# Fitting a minibinder to a Chloroflexota nucleotidyl transferase domain protein

How can a small protein grip a surface that mixes acidic side chains, greasy rings and the polar backbone of β-strands? Covering nonpolar groups is usually favorable, but a polar group stripped of water needs a new partner. That was the problem posed by this site on a polymerase nucleotidyl transferase domain-containing protein from Chloroflexota.

Target sequence: MLASLFSSRVRAKVLAAFFLSPGEKHNAWELSQSLTENYSAVWKELARLERLGILTSEQRGNSKDFQVNHNCSIAHELRSIVLKTGGVGMALKSKLQEMNGVKEAFVYGSYASGEADERSDLDVMVIGEVDLGQLAPVISGLEKELNRPINYVIYSEDEWKKKAASRDPFWENVTGAPKIMLIGGEHAL

Starting minibinder, 65 residues: MIRVRDESGNYRDYTIEEFRELVENPEPGLTPELDPSNFDMSTRAGRREYFRLYARAHQAGYEIR

Computed backbone of the complex, before any changes:
């Protein structure tokens, strides 16, 4: 989705690299390797994003390091777009869709509300008739892939409905805050 | 303090740190009351601690109230 929106695969990957982990610094060589993209194309996107005021740079020895410009007026909006369309959401959705019994799934907590930093936990809700023995290895694999801890909670639809009916404090804190819908719901990724 | 009910219906108060140990070494028959008021929900750190501990306790098999 992000690549289609911006009409550039390289731009989408570069934006995701910075805005999924906004405190990290990158240089063009490192990014070209990690993103598996042409060095010249990555360099052009970094220079473009710096010219637009989205990134800033500094010289560190023999390399030029780029990072998110915290003074950029749309930085929070860009991060929100990346979170909703980026690789973390797609990776989670892809794996959870392969599992039987998942009725609904979403990210909540600081990541979903835009308060996360580059190493923040992912808080994932899974609703349905889901086998914990099958979910745990999937989550462990995703933790390695995304280099982040994943905290997950599993409820049946009936259990979640009971929490809603009782106005359970956990339910209130989850549903009263932003969520990134992965499976089910009106705006799932 | 996190209040935990045992099988006999008796309550005991645990510090957050004591409760983390209880989650790492689960005991059967306990029902923790993990209330947001036990955390500083006005801060990012407090909300993170609440959600993380809730999920860990849930994964350990506790039915949370």
């Amino acid at each position: 989705m992000l690549a289609s929106l911006f009409s550039s695969r390289v731009r989408a990957k570069v934006l995701a690299a910075f805005f999924l982990s906004p405190g990290e610094k990158h240089n063009a060589w490192e990014l070209s390797q990690s993103l598996t993209e042409n060095y010249s194309a990555v360099w052009k996107e970094l220079a473009r994003l710096e010219r637009l005021g989205i990134l800033t740079s500094e010289q560190r020895g023999n390399s030029k390091d780029f990072q998110v410009n915290h003074n950029c007026s749309i930085a929070h909006e860009l991060r929100s777009i990346v979170l909703k369309t980026g690789g973390v959401g797609m990776a989670l959705k892809s794996k959870l869709q392969e599992m039987n019994g998942v009725k609904e799934a979403f990210v909540y907590g600081s990541y979903a509300s835009g308060e996360a930093d580059e190493r923040s936990d992912l808080d994932v809700m899974v609703i349905g008739e889901v086998d914990l023995g099958q979910l745990a290895p999937v989550i462990s694999g995703l933790e390695k892939e995304l280099n982040r801890p994943i905290n997950y909670v599993i409820y049946s639809e009936d259990e979640w409905k009971k929490k809603a009916a009782s106005r359970d404090p956990f339910w209130e804190n989850v549903t009263g805050a932003p969520k990134i819908m992965l499976i089910g719901g009106e705006h799932a990724l | 303090m996190i209040r935990v009910r045992d099988e006999s219906g008796n309550y005991r108060d645990y510090t957050i740190e004591e409760f983390r140990e209880l989650v790492e070494n689960p005991e059967p028959g306990l029902t923790p009351e993990l209330d947001p008021s036990n955390f500083d929900m006005s801060t990012r750190a407090g909300r993170r601690e609440y959600f993380r501990l809730y999920a860990r306790a849930h994964q350990a098999g506790y039915e949370i109230r």

All structures and binding changes here were computed from predicted interfaces, not measured.

The starting binder met the target mainly through its second helix, with contacts running from R44 to Q59, while its loop residue P36 rested on target P169. Each trial made replacements in the parent sequence, meaning the best design up to that point, and was judged against it.

## Trial 1: D35H, R44P and R65L

With D35H, R44P and R65L, the binder's predicted hold on the target tightened. In the loop, H35 settled against target P169, which D35 had only grazed. P44 stayed against target E115 but gave up arginine's hydrogen bond to that residue's backbone, and binder R48 gained contact with target S110. Position 65 had no lasting partner before or after. No single replacement could be credited, and all three entered the parent sequence.

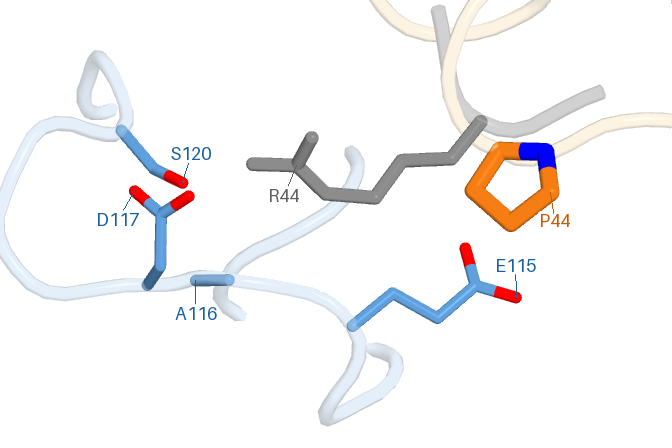
R44P near target E115, A116, D117 and S120, with the old side chain gray, the new one orange and target residues blue. Dashes in these pictures mark polar contacts in a single prediction; some don't hold up in repeat predictions, and the text doesn't count them.

## Trial 2: R47Q and Q59G

According to the prediction, R47Q and Q59G made the binder worse at holding the target. Neutral Q47 lost the salt bridge to target E115. Glycine, lacking a side chain, lost both Q59's packing against target Y152 and its hydrogen bond to the Y152 backbone. Either loss could have mattered, and the parent sequence was kept.

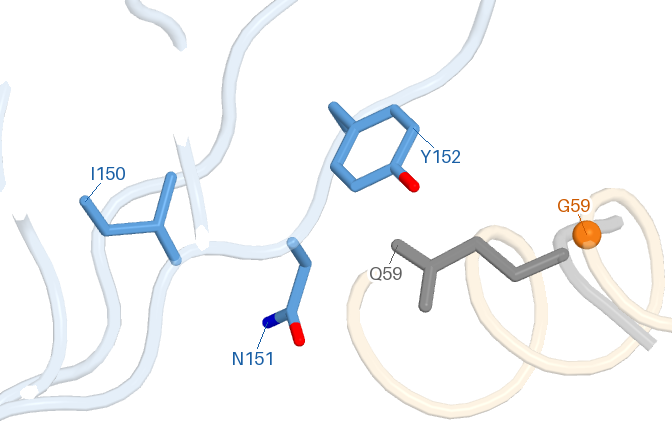
Q59G beside target I150, N151 and Y152.

## Trial 3: H35R and F51Y

H35R with F51Y was likely an improvement. R35 kept histidine's contact with target P169. On helix 2, F51 had lain against target Y108, G109, F170, N173 and V174. Tyrosine gave up F170 and V174 but reached target D123 and hydrogen-bonded to N173. A ring tipped with a hydroxyl plausibly suited this partly polar pocket, although its effect was not separated from that of R35. Both replacements were carried forward.

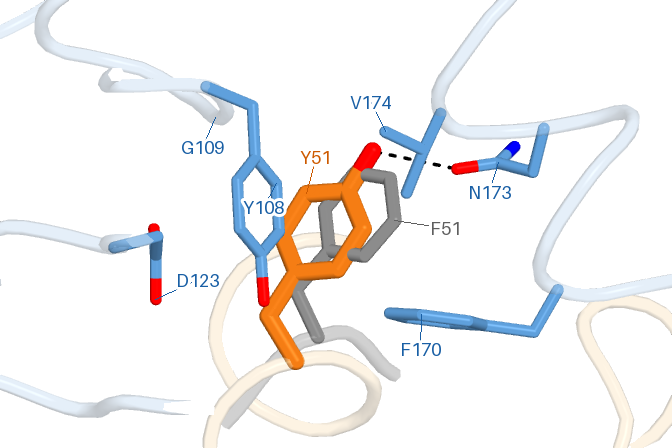
F51Y among target Y108, G109, D123, F170, N173 and V174.

## Trial 4: Y51M and Y54E

The thing to know about Y51M and Y54E is that they greatly weakened the modelled interaction. Binder Y54 had covered target V153 and F170 and hydrogen-bonded to Y155, while binder Y51 had bonded to target N173. The variant could not be placed reliably, so its contacts were unknown. Removing both rings and bringing a charge to a greasy patch was a probable cause. Neither replacement was kept.

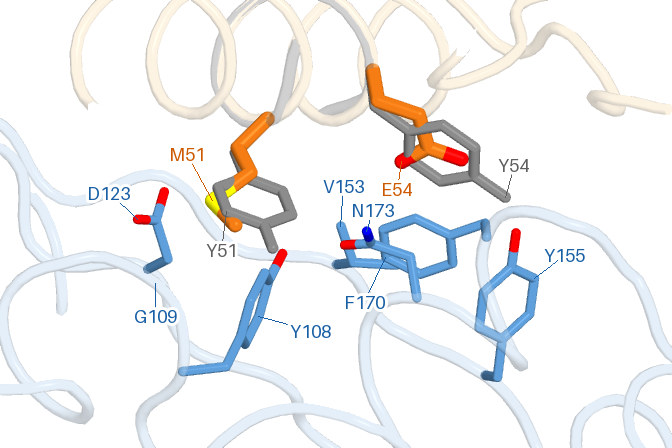
Y51M and Y54E laid onto the earlier design's pose, near target Y108, V153, Y155, F170 and N173.

## Trial 5: P36H and H58R

The P36H and H58R variant's computed affinity was far lower than that of the parent sequence. H36 kept proline's contacts with target P169 and N173. R58 preserved histidine's contact with target Y155 and its bond to the I154 backbone, and even added a salt bridge to target E159, but it left V153. Poorer packing or the loss of proline's loop stiffness may have outweighed the new charge pair. The parent sequence stood.

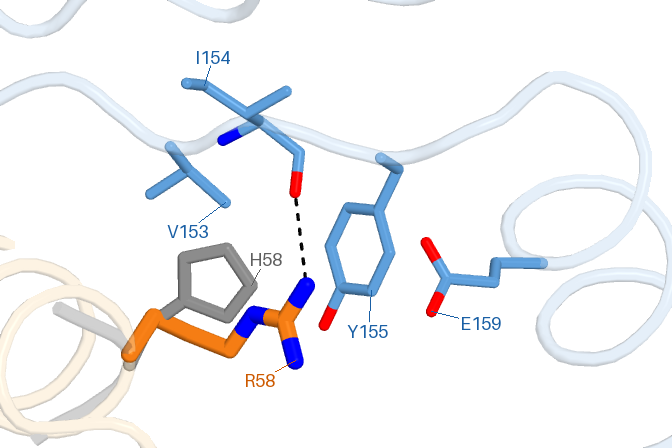
H58R with target V153, I154, Y155 and E159.

## Trial 6: R52D and Y54R

With R52D and Y54R, the binder's expected hold loosened sharply, and no trustworthy arrangement emerged. R52 had formed a salt bridge with target D121 and leaned on N151, so aspartate presumably set like charges face to face. Arginine at 54 would also have replaced the ring over target V153 and F170 with a flexible, charged chain. Both replacements were dropped.

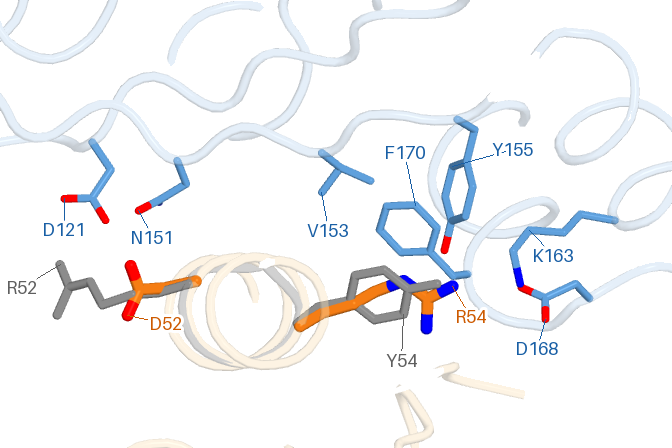
R52D and Y54R laid onto the earlier design's pose, near target D121, N151, V153, Y155 and F170.

## Trial 7: Y50D and H58L

According to the prediction, Y50D and H58L made the binder much worse at holding the target. The model settled on no convincing complex, leaving only the old contacts as clues. Aspartate seemed a poor substitute for Y50's ring against target F170, and leucine's side chain could not supply H58's hydrogen bond to the backbone of target I154. The parent sequence was unchanged.

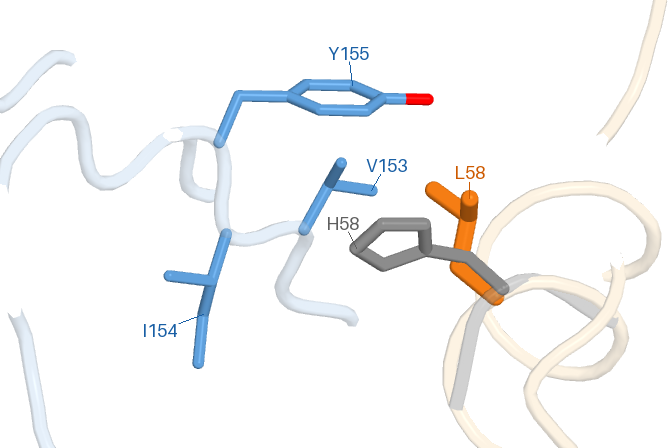
H58L laid onto the earlier design's pose, beside target V153, I154 and Y155.

## Trial 8: R48Q and A55G

R48Q with A55G was likely a setback. R48 had only brushed target D121, and Q48 made equally faint contact with target S110 and S120. A55's methyl group had rested on target N151, whereas glycine merely skimmed that strand. Glycine may have left a gap and made the helix less stable, though the lost positive charge could also have counted. Neither replacement went forward.

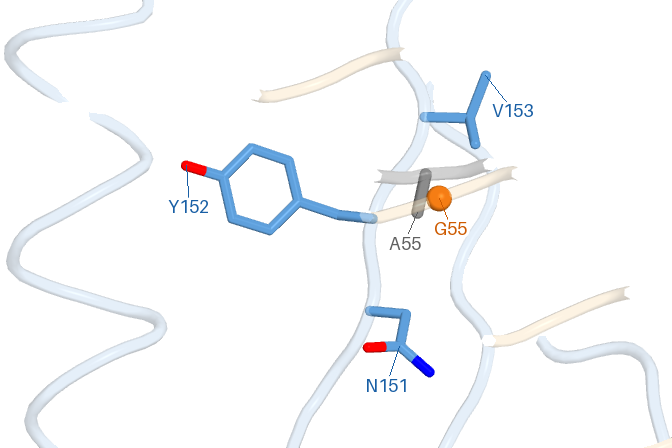
A55G facing target N151, Y152 and V153.

## Trial 9: R52Y and I64V

The main point about R52Y and I64V is that they markedly weakened the predicted interaction. Y52 lost the salt bridge to target D121 and scarcely reached N151. Position 64 was marginal with either side chain, lightly touching target K163. As in trial 6, the result suggested that a positive charge belonged at binder position 52, though neither trial isolated it. The parent sequence remained.

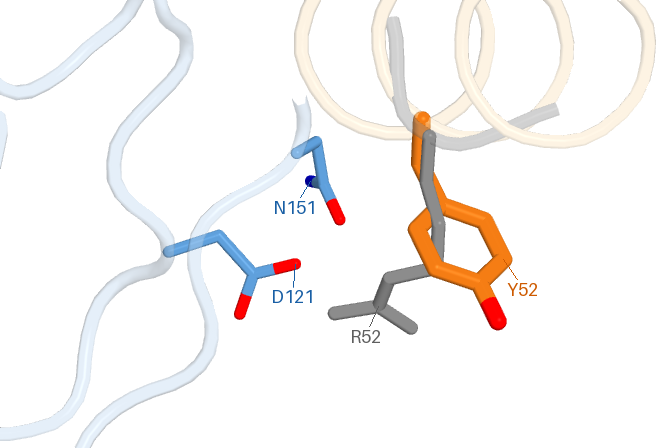
R52Y next to target D121 and N151.

## Trial 10: Y54M and A55M

Compared with the parent sequence, the Y54M and A55M variant seemed to have far lower affinity in the model. Its position on the target was too uncertain to read. Methionine at 54 lacked the ring and hydroxyl that had engaged target V153, F170 and Y155, and at 55 it may have been too long for the space beside target N151. The pair was discarded.

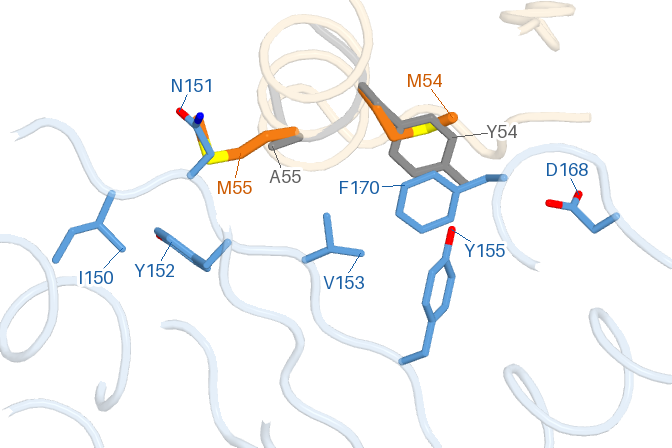
Y54M and A55M laid onto the earlier design's pose, near target N151, Y152, V153, Y155 and F170.

## Trial 11: R35L and Y54I

With R35L and Y54I, the computed grip loosened greatly. L35 still lay against target P169, although binder P36 slipped off target N173. I54 kept contact with target F170 but lost V153 and the hydrogen bond to Y155. Alongside the glutamate, arginine and methionine variants, this hinted that position 54 needed tyrosine's combination of broad ring and polar tip. The parent sequence was retained.

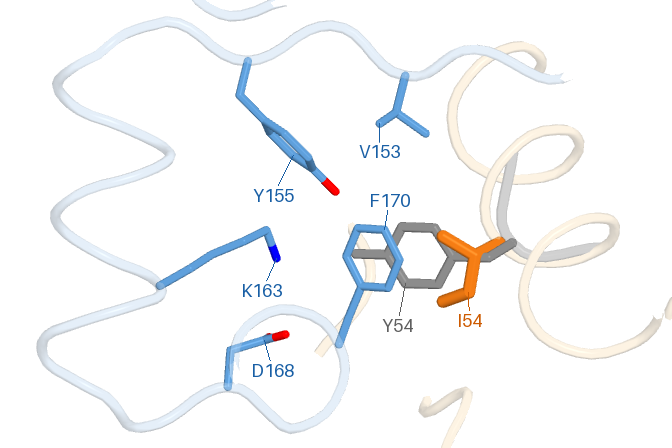
Y54I among target V153, Y155, K163, D168 and F170.

## Trial 12: A55S and L65V

According to the prediction, A55S and L65V made the binder better at holding the target. Serine kept alanine's contact with target N151 and added a hydrogen bond to the backbone of target Y152. V65, like leucine, hardly touched target D168. A small side chain able to pair with the strand was the likelier explanation, though it was not tested alone. Both replacements joined the parent sequence.

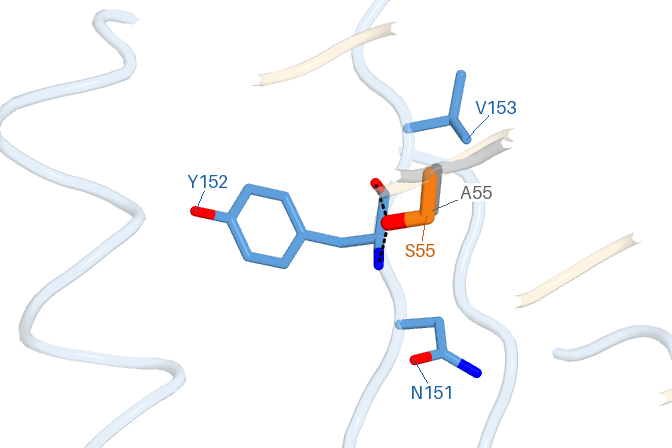
A55S beside target N151, Y152 and V153.

## Trial 13: R35F and P36Y

R35F with P36Y was probably a step backward. F35 lost arginine's steady contact with target P169, while Y36 still met target P169 and N173. Two bulky rings may have fitted the binder's loop poorly, and, as in trial 5, removing proline may have made it floppier. The parent sequence stayed as it was.

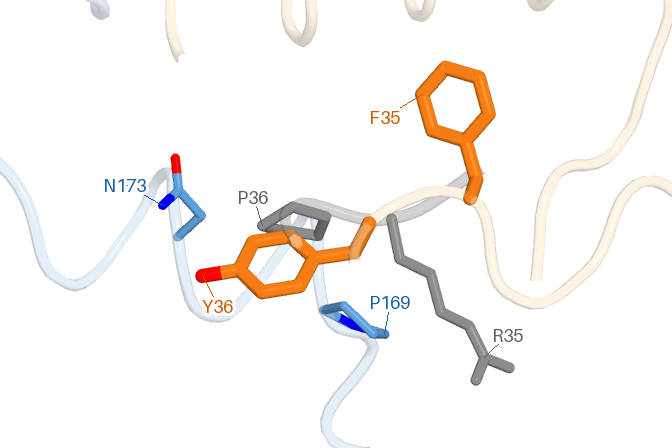
R35F and P36Y near target P169 and N173.

## Trial 14: H58F and Q59V

What mattered about H58F and Q59V was that they severely weakened the modelled interaction. The binder adopted a different pose, with F58 against target P137 and V59 just grazing target S140. Neither new side chain could make the former hydrogen bonds to the backbone of target I154 and Y152, which suggested that those bonds had helped align the helix. Neither replacement was adopted.

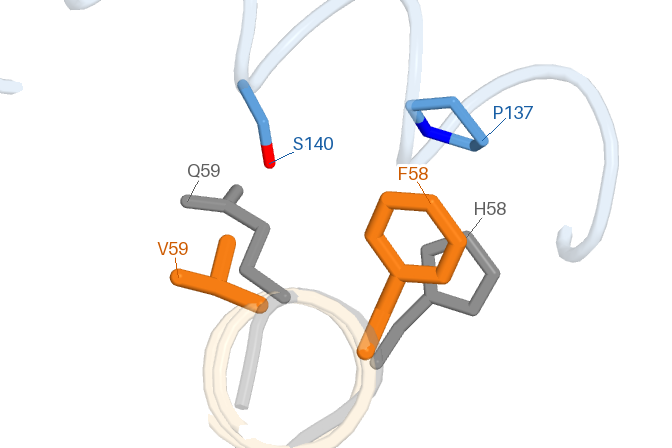
H58F and Q59V near target P137 and S140, with the old binder laid onto the new pose.

## Trial 15: R47Y and Q59F

The R47Y and Q59F variant's predicted affinity appeared far lower than that of the parent sequence. Y47 reduced the salt bridge with target E115 to a glancing touch, and binder R48 lost contact with target D121. F59 found target L132 but gave up both the packing and the backbone bond at target Y152. As in trial 2, losing these polar links seemed costly, and the parent sequence was kept.

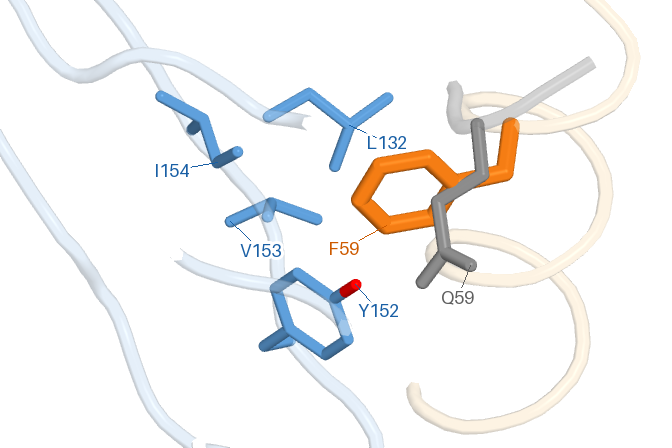
Q59F with target L132, Y152, V153 and I154.

## The final design and what this target wants

The best design came from trial 12. It differed from the start by D35R, R44P, F51Y, A55S and R65V, and was predicted to bind far better, with a confidently modelled interface.

Final sequence: MIRVRDESGNYRDYTIEEFRELVENPEPGLTPELRPSNFDMSTPAGRREYYRLYSRAHQAGYEIV

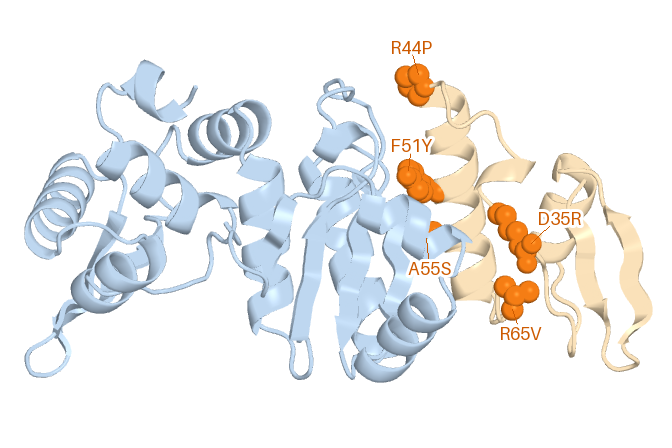
The whole final complex, with the target pale blue, the binder pale orange and side chains that differ from the start as orange spheres.

The predictions favored a helix with an aromatic center: binder Y50 against target F170, Y51 bonded to target N173, and Y54 spanning target V153 and F170 while bonded to Y155. They also favored positive side chains at binder positions 47 and 52, opposite target E115 and D121. Along the target's strand, they preferred polar side chains able to bond to its backbone, namely a small serine at 55, histidine at 58 and glutamine at 59. In the binder's loop, R35 and P36 covered target P169.

Because replacements always came in groups, each preference remained an inference. Taken together, the predictions argued against removing the central tyrosines, neutralizing or reversing the salt-bridging charges, replacing P36, putting glycine or a bulky side chain at 55, and trading the hydrogen bonds at 58 and 59 for purely greasy contact.